# Editing a nanobody against a Trm112 family protein

The target is a Trm112 family protein from a Nitrososphaeria archaeon.

Target sequence: MRYRLMDILLCPVCRNYPLELHVFEEHEAKPAEEPKETCEVYCSYKNIKPSDVERKSLLESCRSCLNVKIKWGMIVCRKCGRWFPISDEIPVMLPDELRKAKDDKDFLKMFEKKAPAEVVSGGKPTHL

Starting nanobody, numbered sequentially rather than by an antibody scheme: QVQLVESGGGSVQAGGSLRLSCAASGSTFSYYSMAWFRQAPGKGREGVAVIAGHSYYADAVKGRFTISQDNAKNTLYLQMNSLKPEDTAMYYCAASYLYLRARLPYFGEYVNYWGQGTQVTVSS

Co-folded model of the target and the binder:
Amino acid sequence: MRYRLMDILLCPVCRNYPLELHVFEEHEAKPAEEPKETCEVYCSYKNIKPSDVERKSLLESCRSCLNVKIKWGMIVCRKCGRWFPISDEIPVMLPDELRKAKDDKDFLKMFEKKAPAEVVSGGKPTHL
Amino acid sequence: QVQLVESGGGSVQAGGSLRLSCAASGSTFSYYSMAWFRQAPGKGREGVAVIAGHSYYADAVKGRFTISQDNAKNTLYLQMNSLKPEDTAMYYCAASYLYLRARLPYFGEYVNYWGQGTQVTVSS
């Protein structure tokens, strides 16, 4: 998963935007081309609004942003309290009826020390 | 698997209207973000409109085009009014299993399913 996905990703349940990103592990993955533009509304790489910074300065950081992929992490919706795993580069953005509680608990146990404590103990749809 | 089939393209004079349809088979639209893209000759494919809780439009079509969907019929629509020669392109239906907004040129990276396209030609 690239950081830039967070600029366009909505909560699949409550449609909230932007979502909160927590990175547990990333790796180098160079893109085919240089970035031509910044994110529009939310830069998750710098955790800033693109409108709050000079475009040229932010575009420089986009080169670094596009050299990495997120392998493991978590996406949190602060409106509804749901969390979603990033598993082996894939954001698993499923509604509750398609979530498997055992898989979710296993993920939370694996990343308990890196994930936000309030999500581990009280997050939706599943917590420890 | 999802299969997307567009229809409703054709030739029209400038100022005219067309309505595009995209029929989906193999799954329900309720699990996808749905979008329209277009590609003019010699140009890259660009986002036109997306529906993901809210409707979002490219600046070039805002106020002229309307995206809508009928989940009961698994059909996506694009109502195109006040057509201009610059709207001449192949129009593609697109679906993503992510719930996405379509305001950025890189949105196409996250499309899981493309239709075959339908041609729209606007003569002056």
């Amino acid at each position: 998963m690239r950081y830039r996905l967070m600029d366009i990703l909505l909560c699949p349940v409550c449609r909230n935007y932007p979502l909160e990103l927590h990175v547990f592990e990333e790796h180098e993955a160079k893109p085919a081309e240089e970035p031509k533009e910044t994110c529009e509304v939310y830069c998750s790489y710098k955790n800033i609004k693109p409108s709050d910074v000079e475009r040229k300065s932010l575009l420089e950081s986009c080169r670094s942003c596009l050299n990495v992929k997120i392998k493991w992490g978590m996406i949190v919706c602060r409106k509804c309290g749901r969390w979603f795993p990033i598993s082996d580069e894939i954001p698993v953005m499923l509604p509750d009826e398609l979530r498997k509680a055992k898989d979710d608990k296993d993920f939370l146990k694996m990343f308990e020390k890196k994930a936000p404590a309030e999500v581990v103990s009280g997050g939706k749809p599943t917590h420890l | 698997q999802v299969q997307l089939v567009e229809s409703g393209g054709g030739s029209v004079q400038a100022g005219g209207s067309l309505r595009l349809s995209c029929a989906a088979s193999g799954s329900t639209f309720s699990y996808y973000s749905m979008a329209w893209f277009r590609q003019a000759p010699g140009k890259g494919r660009e986002g036109v409109a997306v529906i993901a809780g809210h409707s979002y439009y490219a600046d070039a079509v805002k106020g002229r085009f309307t995206i809508s969907q009928d989940n009961a019929k698994n059909t996506l629509y694009l109502q195109m009014n006040s057509l201009k020669p610059e709207d001449t392109a192949m129009y593609y239906c697109a679906a993503s299993y992510l719930y996405l907004r379509a305001r950025l040129p890189y949105f196409g990276e996250y499309v899981n399913y493309w239709g075959q396209g339908t041609q729209v030609t606007v003569s002056s």

All structures and outcomes below are computed predictions that have not been checked by experiment.

## 1. Pro105 to Arg and Phe107 to Tyr

Put simply, changing Pro105 to Arg and Phe107 to Tyr in the binder's CDR3 loop is predicted to leave it sticking about as before. Pro105 only grazes target Glu37, whereas arginine forms a salt bridge with it. At position 107, a faint contact with target Ile8 disappears. The two effects may cancel, or both may be too small to matter. The starting design remains the best design so far.

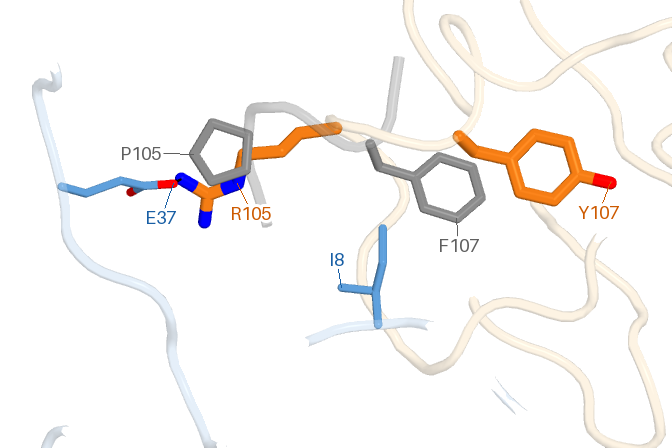
Pro105 to Arg and Phe107 to Tyr beside target Ile8 and Glu37, with old side chains gray, new ones orange and target residues blue. Only one of the repeated predictions is pictured each time, with dashes for its possible hydrogen bonds; only those that persist from model to model count as bonds in the text.

## 2. Tyr106 to Arg

With Tyr106 to Arg in CDR3, the binder is expected to hold the target about as firmly. The tyrosine lies against target Arg4 and Ile8 and hydrogen-bonds to Asp7. Arginine keeps the Ile8 contact, but loses the hydrogen bond and brings its positive charge near that of Arg4. The contacts do not explain why this is tolerated. The edit is not kept.

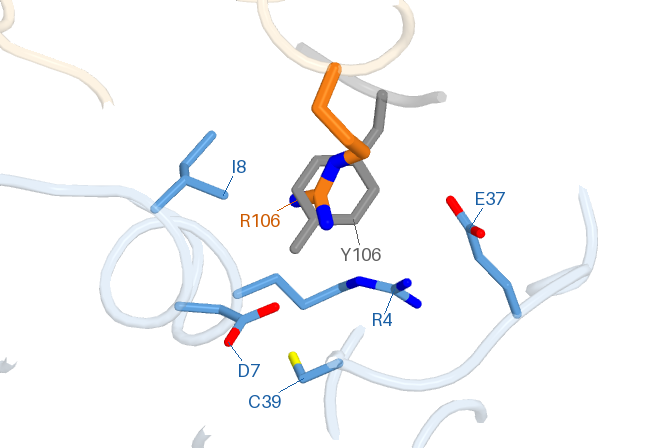
Tyr106 to Arg among target Arg4, Asp7, Ile8, Glu37 and Cys39.

## 3. Asn112 to Asp

Consider Asn112 to Asp in CDR3, which tends to leave predicted binding alone. Neither side chain makes a lasting contact with the target, so the added negative charge probably sits too far away to matter. The binder keeps Asn112.

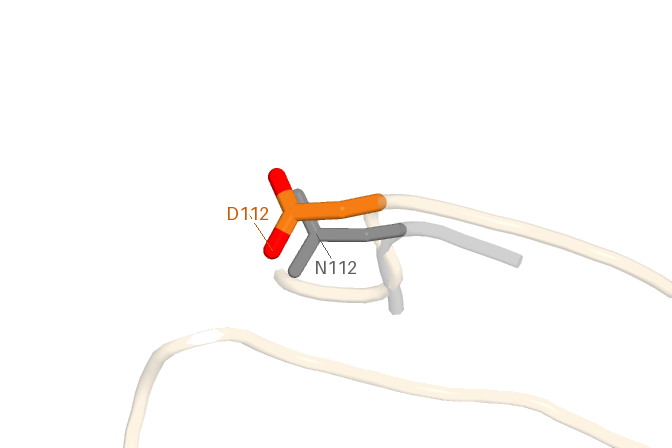
Asn112 to Asp, with no target residue near enough to be drawn.

## 4. Leu104 to Asn

Put simply, Leu104 to Asn in CDR3 leaves the modelled binder sticking much as it did. The leucine has no regular partner here, while asparagine hydrogen-bonds to target Asp7 and rests against Ile8. Binder Glu109 also gains a salt bridge with target Arg2. In exchange, binder Tyr31 comes away from target Leu98, and binder Tyr106 from target Ile8. Gains and losses appear to balance, and Leu104 stays.

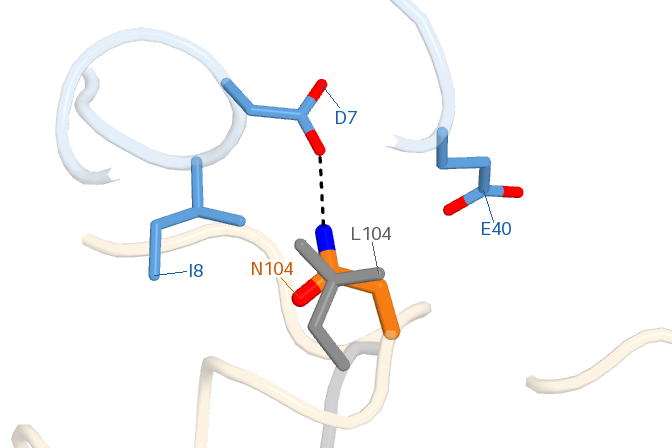
Leu104 to Asn near target Asp7, Ile8 and Glu40.

## 5. Tyr97 to Phe and Tyr110 to Glu

With Tyr97 to Phe and Tyr110 to Glu, both in CDR3, the binder is predicted to hold the target less firmly. Beforehand, Tyr97 makes no consistent contact, while Tyr110 covers Leu5 and Ile8 on a target helix. The candidate cannot be placed reliably on the target, so its new contacts are unknown. A charge facing those hydrophobic residues is a plausible cause, but this pair alone cannot separate the edits. Neither is carried forward.

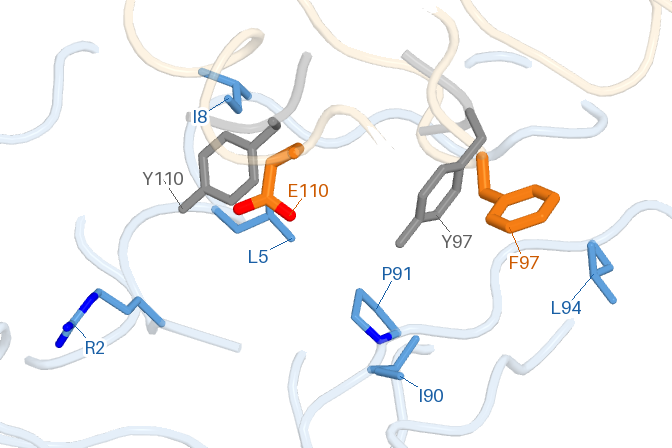
Tyr97 to Phe and Tyr110 to Glu with target Arg2, Leu5, Ile8, Ile90, Pro91 and Leu94.

## 6. Tyr106 to Ile

Consider Tyr106 to Ile, which makes little difference to computed binding. Isoleucine preserves the nonpolar contact with target Ile8, but gives up the contact with Arg4 and, lacking a hydroxyl, the hydrogen bond to Asp7. Binder Tyr31 also loses touch with target Leu98. As with arginine, the result suggests that the ring and hydroxyl at 106 contribute little in the starting design, which remains the best design so far.

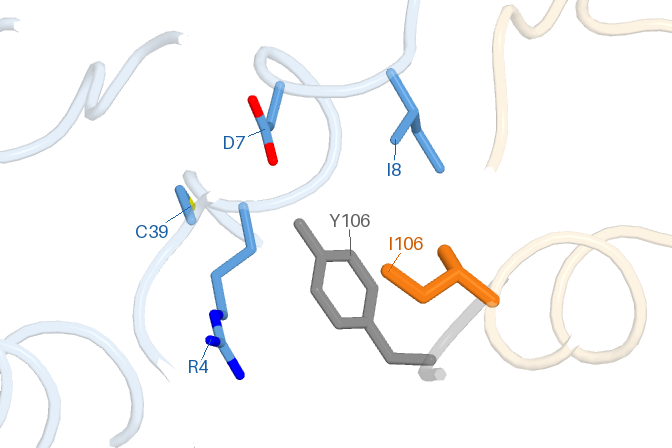
Tyr106 to Ile beside target Arg4, Asp7, Ile8 and Cys39.

## 7. Tyr110 to Ile

Put simply, Tyr110 to Ile is predicted to make the binder stick less tightly. The ring that lies across target Leu5 and Ile8 is removed, and no dependable bound arrangement emerges for the candidate. Since isoleucine is itself hydrophobic, the position probably needs more than a greasy side chain, perhaps the reach and flat face of a ring. Tyr110 is retained.

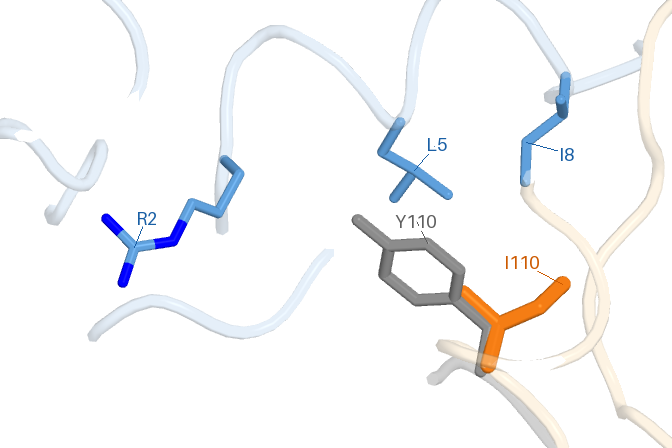
Tyr110 to Ile, overlaid on the earlier design's pose, with target Arg2, Leu5 and Ile8.

## 8. Leu100 to Met

With Leu100 to Met in CDR3, the modelled binder holds the target about as firmly as before. Leucine touches target Ile8 and Leu9, whereas methionine touches only Ile8. Both are nonpolar and similar in size, which may be why the swap is tolerated. It offers no clear gain and is set aside.

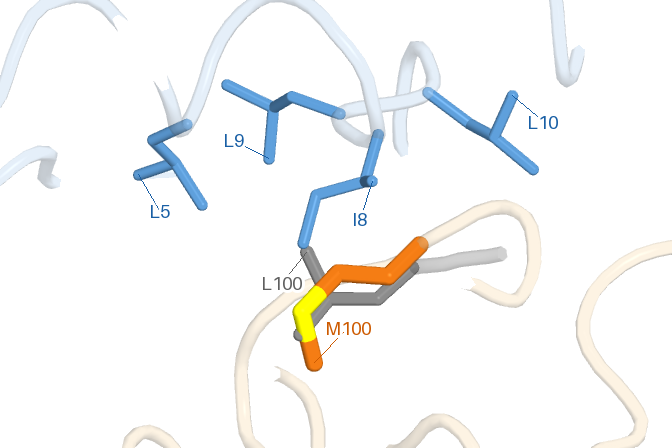
Leu100 to Met among target Leu5, Ile8, Leu9 and Leu10.

## 9. Ala52 to Ser

Consider Ala52 to Ser in CDR2, which tends to improve predicted binding. Alanine only brushes target Leu10, and serine has no persistent target contact, so the contacts do not account for the gain. The added hydroxyl could influence how the binder's own loops sit, though that is conjecture. This candidate becomes the best design so far, and Ser52 is carried forward.

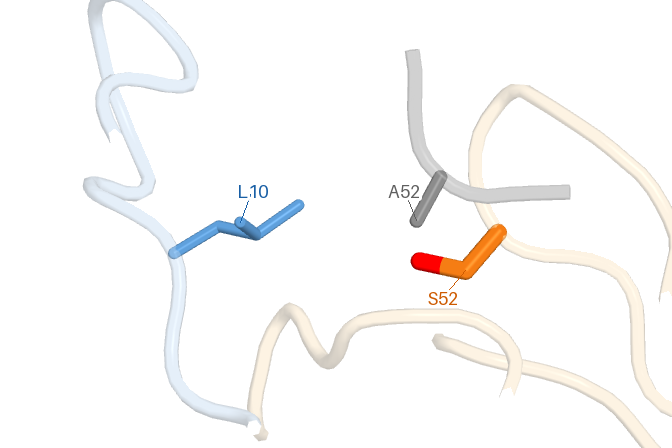
Ala52 to Ser near target Leu10.

## 10. Tyr110 to Glu

Put simply, Tyr110 to Glu on its own is expected to make the binder stick less tightly. Glutamate still reaches target Leu5 but no longer meets Ile8, and binder Pro105 loses its contact with target Glu37. A carboxylate prefers water and probably covers this nonpolar helix surface poorly. This edit could therefore have been enough to cause the decline in candidate 5. It is dropped.

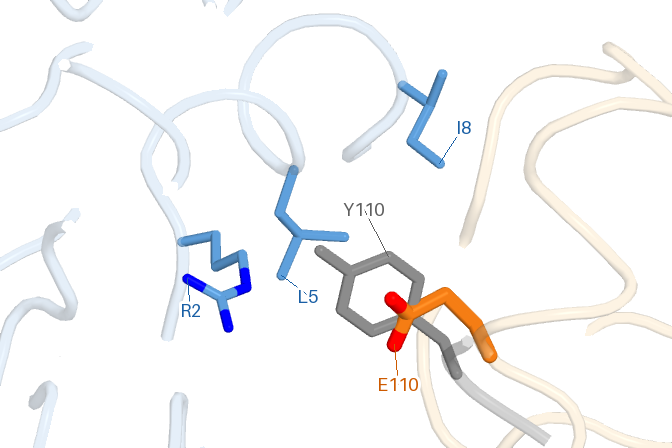
Tyr110 to Glu beside target Arg2, Leu5 and Ile8.

## 11. Tyr110 to Pro

With Tyr110 to Pro, the binder is predicted to hold the target far less firmly. The candidate has no trustworthy placement from which to read contacts. Like isoleucine and glutamate, proline removes the aromatic surface that meets target Leu5 and Ile8. It also restricts the backbone and removes an amide hydrogen, so a distorted CDR3 may explain the larger loss. The best design so far is unchanged.

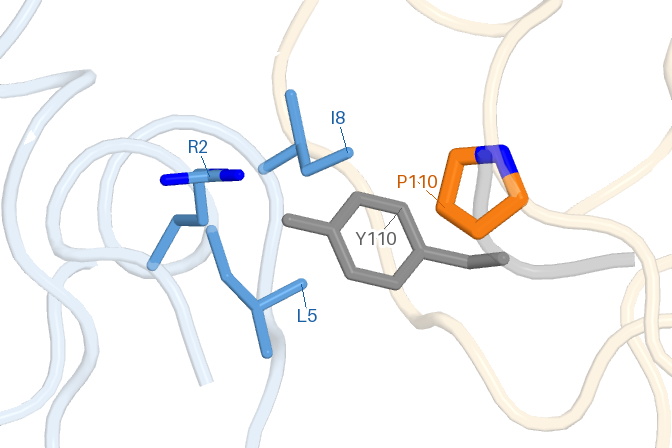
Tyr110 to Pro, overlaid on the earlier design's pose, with target Arg2, Leu5 and Ile8.

## 12. Tyr99 to Phe

Consider Tyr99 to Phe in CDR3, which improves computed binding. The ring still sits against target Leu10, Pro12 and Arg15, and the main-chain hydrogen bond with Leu10 survives. The hydrogen bond to Arg15 is lost along with the hydroxyl.

Elsewhere, binder Tyr97 now meets target Leu94 and Leu98, and binder Tyr110 reaches target Pro91. Binder Arg103 gives up salt bridges with target Asp7 and Glu40 and a contact with Ile8. The gain may come from the loop settling into broader hydrophobic contact. Phe99 joins Ser52 in the best design so far.

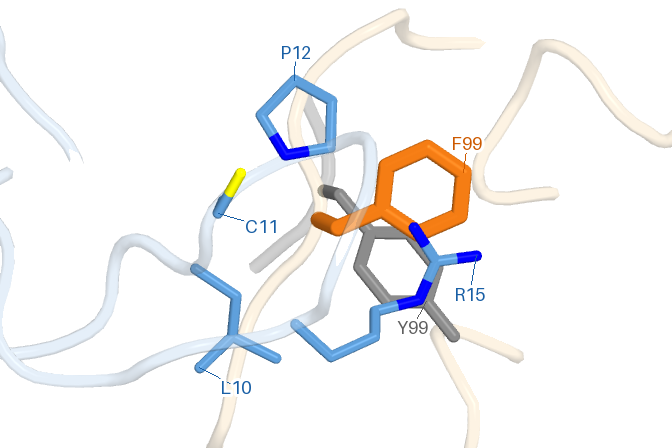
Tyr99 to Phe with target Leu10, Cys11, Pro12 and Arg15.

## 13. Leu100 to Lys and Tyr106 to Glu

Put simply, changing Leu100 to Lys and Tyr106 to Glu is predicted to make the binder stick far less tightly. The contacts alone do not show why: position 100 still touches target Ile8, and position 106 still only skims target Arg4. Lysine may pay a penalty for bringing a charge into the hydrophobic surroundings that accept methionine, but the glutamate could also contribute. Both edits are discarded.

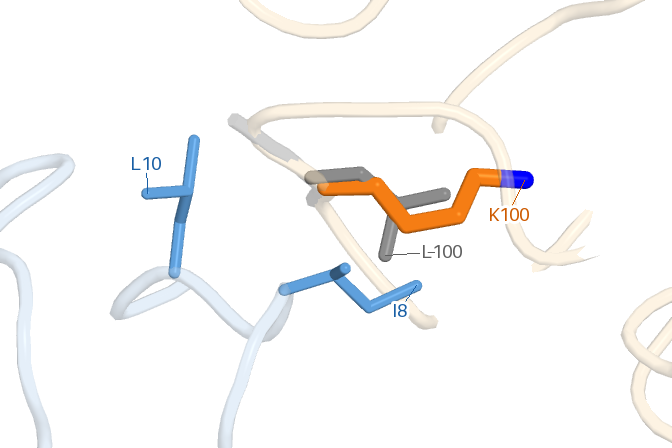
Leu100 to Lys beside target Ile8 and Leu10.

## 14. Gly53 to Asp and Pro105 to Ser

With Gly53 to Asp in CDR2 and Pro105 to Ser in CDR3, the binder is expected to hold the target more firmly. Glycine makes no stable contact, while aspartate adds a side chain that leans on target Leu10, without forming a salt bridge. Neither proline nor serine at 105 engages the target steadily here. The added contact or altered loop flexibility could be responsible, and neither edit is tested alone. Both enter the best design so far.

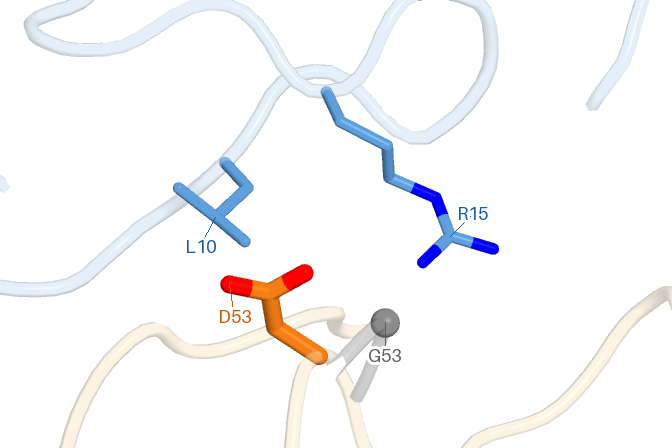
Gly53 to Asp near target Leu10 and Arg15.

## 15. Tyr106 to Arg on the updated design

Consider Tyr106 to Arg again, which now tends to worsen predicted binding. In this design the tyrosine has only glancing contact with target Arg2, Arg4 and Leu5. Arginine reaches target Ile8 and again puts a positive charge near Arg4. Meanwhile, binder Leu104 loses target Ile8, and binder Tyr110 loses target Pro91.

The same charge pairing is tolerated in candidate 2, so repulsion alone is an unlikely explanation. The difference may lie in disturbing neighboring contacts that the starting design lacks. Tyr106 stays.

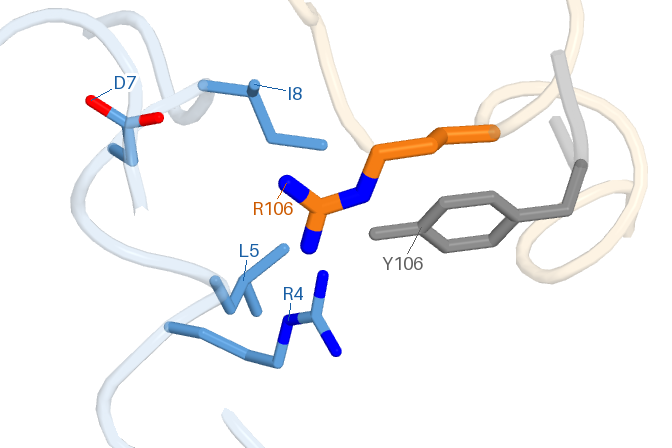
Tyr106 to Arg, with the previous binder overlaid on the new pose, beside target Arg4, Leu5, Asp7 and Ile8.

## 16. Arg101 to Asn

Put simply, Arg101 to Asn in CDR3 makes the modelled binder stick far less tightly. Arginine forms salt bridges with target Asp7 and Glu40, hydrogen-bonds to Tyr17 and the Asp7 backbone, and lies against Val41. Asparagine loses all of these, keeping the main-chain hydrogen bond with Ile8 and contact with Ile8, Leu10 and Tyr17. Binder Tyr106 replaces Leu104 on target Ile8, and binder Tyr110 leaves target Pro91.

A short, neutral side chain apparently cannot replace the length and charge that connect these acidic target residues. The edit is not kept.

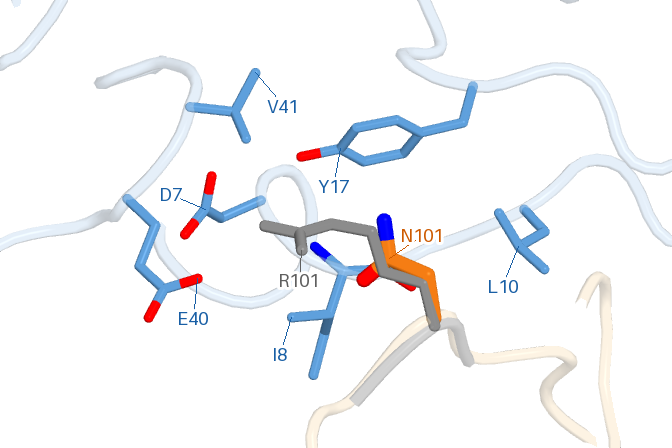
Arg101 to Asn among target Asp7, Ile8, Leu10, Tyr17, Glu40 and Val41.

## 17. Tyr97 to Asn

With Tyr97 to Asn, the binder is predicted to hold the target far less firmly. Tyrosine now covers target Leu94 and Leu98, whereas the small, polar asparagine only brushes Met93. Binder Arg101 also loses its salt bridge with target Asp7, its hydrogen bond to Tyr17 and its contact with Leu10. Binder Arg103 takes up a salt bridge with target Asp7 and touches Ile8 and Glu37, seemingly without making up the loss. The ring probably both buries hydrophobic surface and helps position the loop. Tyr97 is retained.

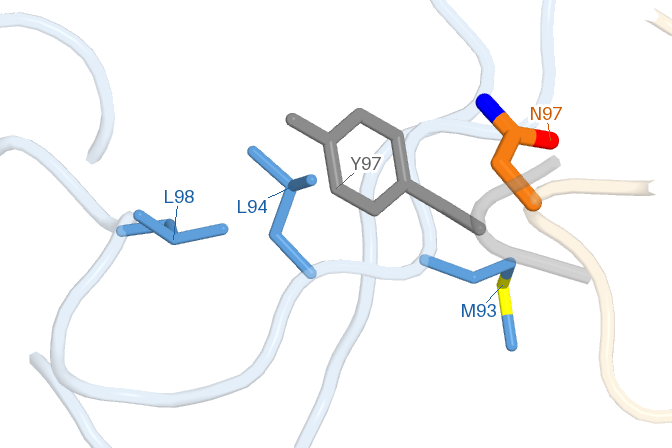
Tyr97 to Asn beside target Met93, Leu94 and Leu98.

## 18. Leu98 to Phe

Consider Leu98 to Phe in the binder's CDR3, which tends to worsen computed binding. Leucine fits among target Leu5, Leu9 and Met93. Phenylalanine keeps Met93 and reaches Pro91, but loses both leucines. Binder Tyr110 comes off target Pro91 and binder Leu104 off target Ile8, while binder Tyr106 gains contact with Ile8 and a hydrogen bond to target Glu37. The rigid ring may be too bulky for the space that leucine fills. The edit is dropped.

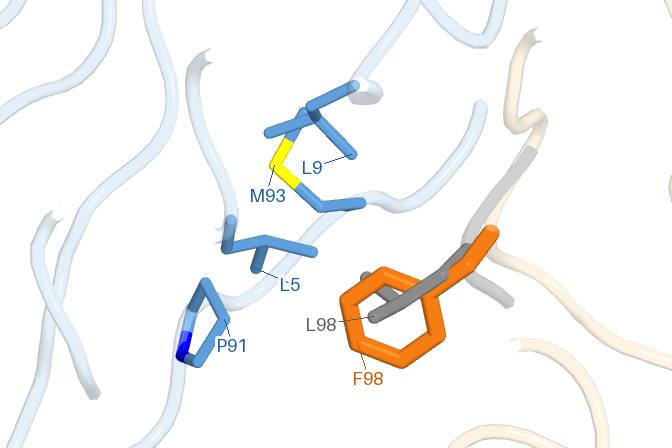
Binder Leu98 to Phe among target Leu5, Leu9, Pro91 and Met93.

## The resulting design

The best design overall is candidate 14, which carries Ala52 to Ser, Gly53 to Asp, Tyr99 to Phe and Pro105 to Ser. It is predicted to bind far better than the starting nanobody, and its interface is modelled with confidence.

Final sequence: QVQLVESGGGSVQAGGSLRLSCAASGSTFSYYSMAWFRQAPGKGREGVAVISDHSYYADAVKGRFTISQDNAKNTLYLQMNSLKPEDTAMYYCAASYLFLRARLSYFGEYVNYWGQGTQVTVSS

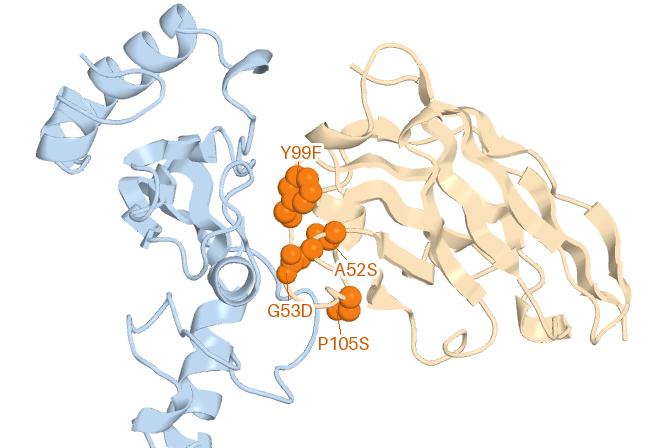
The whole final complex, with the target pale blue, the binder pale orange and the side chains that differ from the start as orange spheres.

## What this target wants from a binder

The predictions favor a largely hydrophobic CDR3 surface anchored by a long, positive side chain. That anchor is Arg101, which pairs with target Asp7 and Glu40 and hydrogen-bonds to Tyr17. Main-chain hydrogen bonds from binder positions 99 and 101 to target Leu10 and Ile8 appear to hold the loop in register.

Around the anchor, shape seems to matter as well as hydrophobicity. The models favor tyrosine at 97 against target Leu94 and Leu98, and tyrosine at 110 against target Leu5 and Pro91, where it also hydrogen-bonds to the Arg2 backbone in the final design. They prefer leucine to phenylalanine at binder position 98, and phenylalanine to tyrosine at 99. Position 100 accepts leucine or methionine beside target Ile8.

At the edges, binder Tyr31 meets target Pro95 and Leu98, and binder Leu104 meets target Ile8. Ser52 is favored for reasons the contacts do not reveal, and Asp53 and Ser105 are supported only as a pair.

The predictions argue against replacing the rings at 97 and 110 with smaller, nonaromatic side chains, or Arg101 with a short, neutral one. They also disfavor Lys100 together with Glu106, and arginine at 106 in the improved design. An extra salt bridge or hydrogen bond does not by itself bring a predicted gain, and an edit that looks harmless in one design needs checking again once its neighbors change.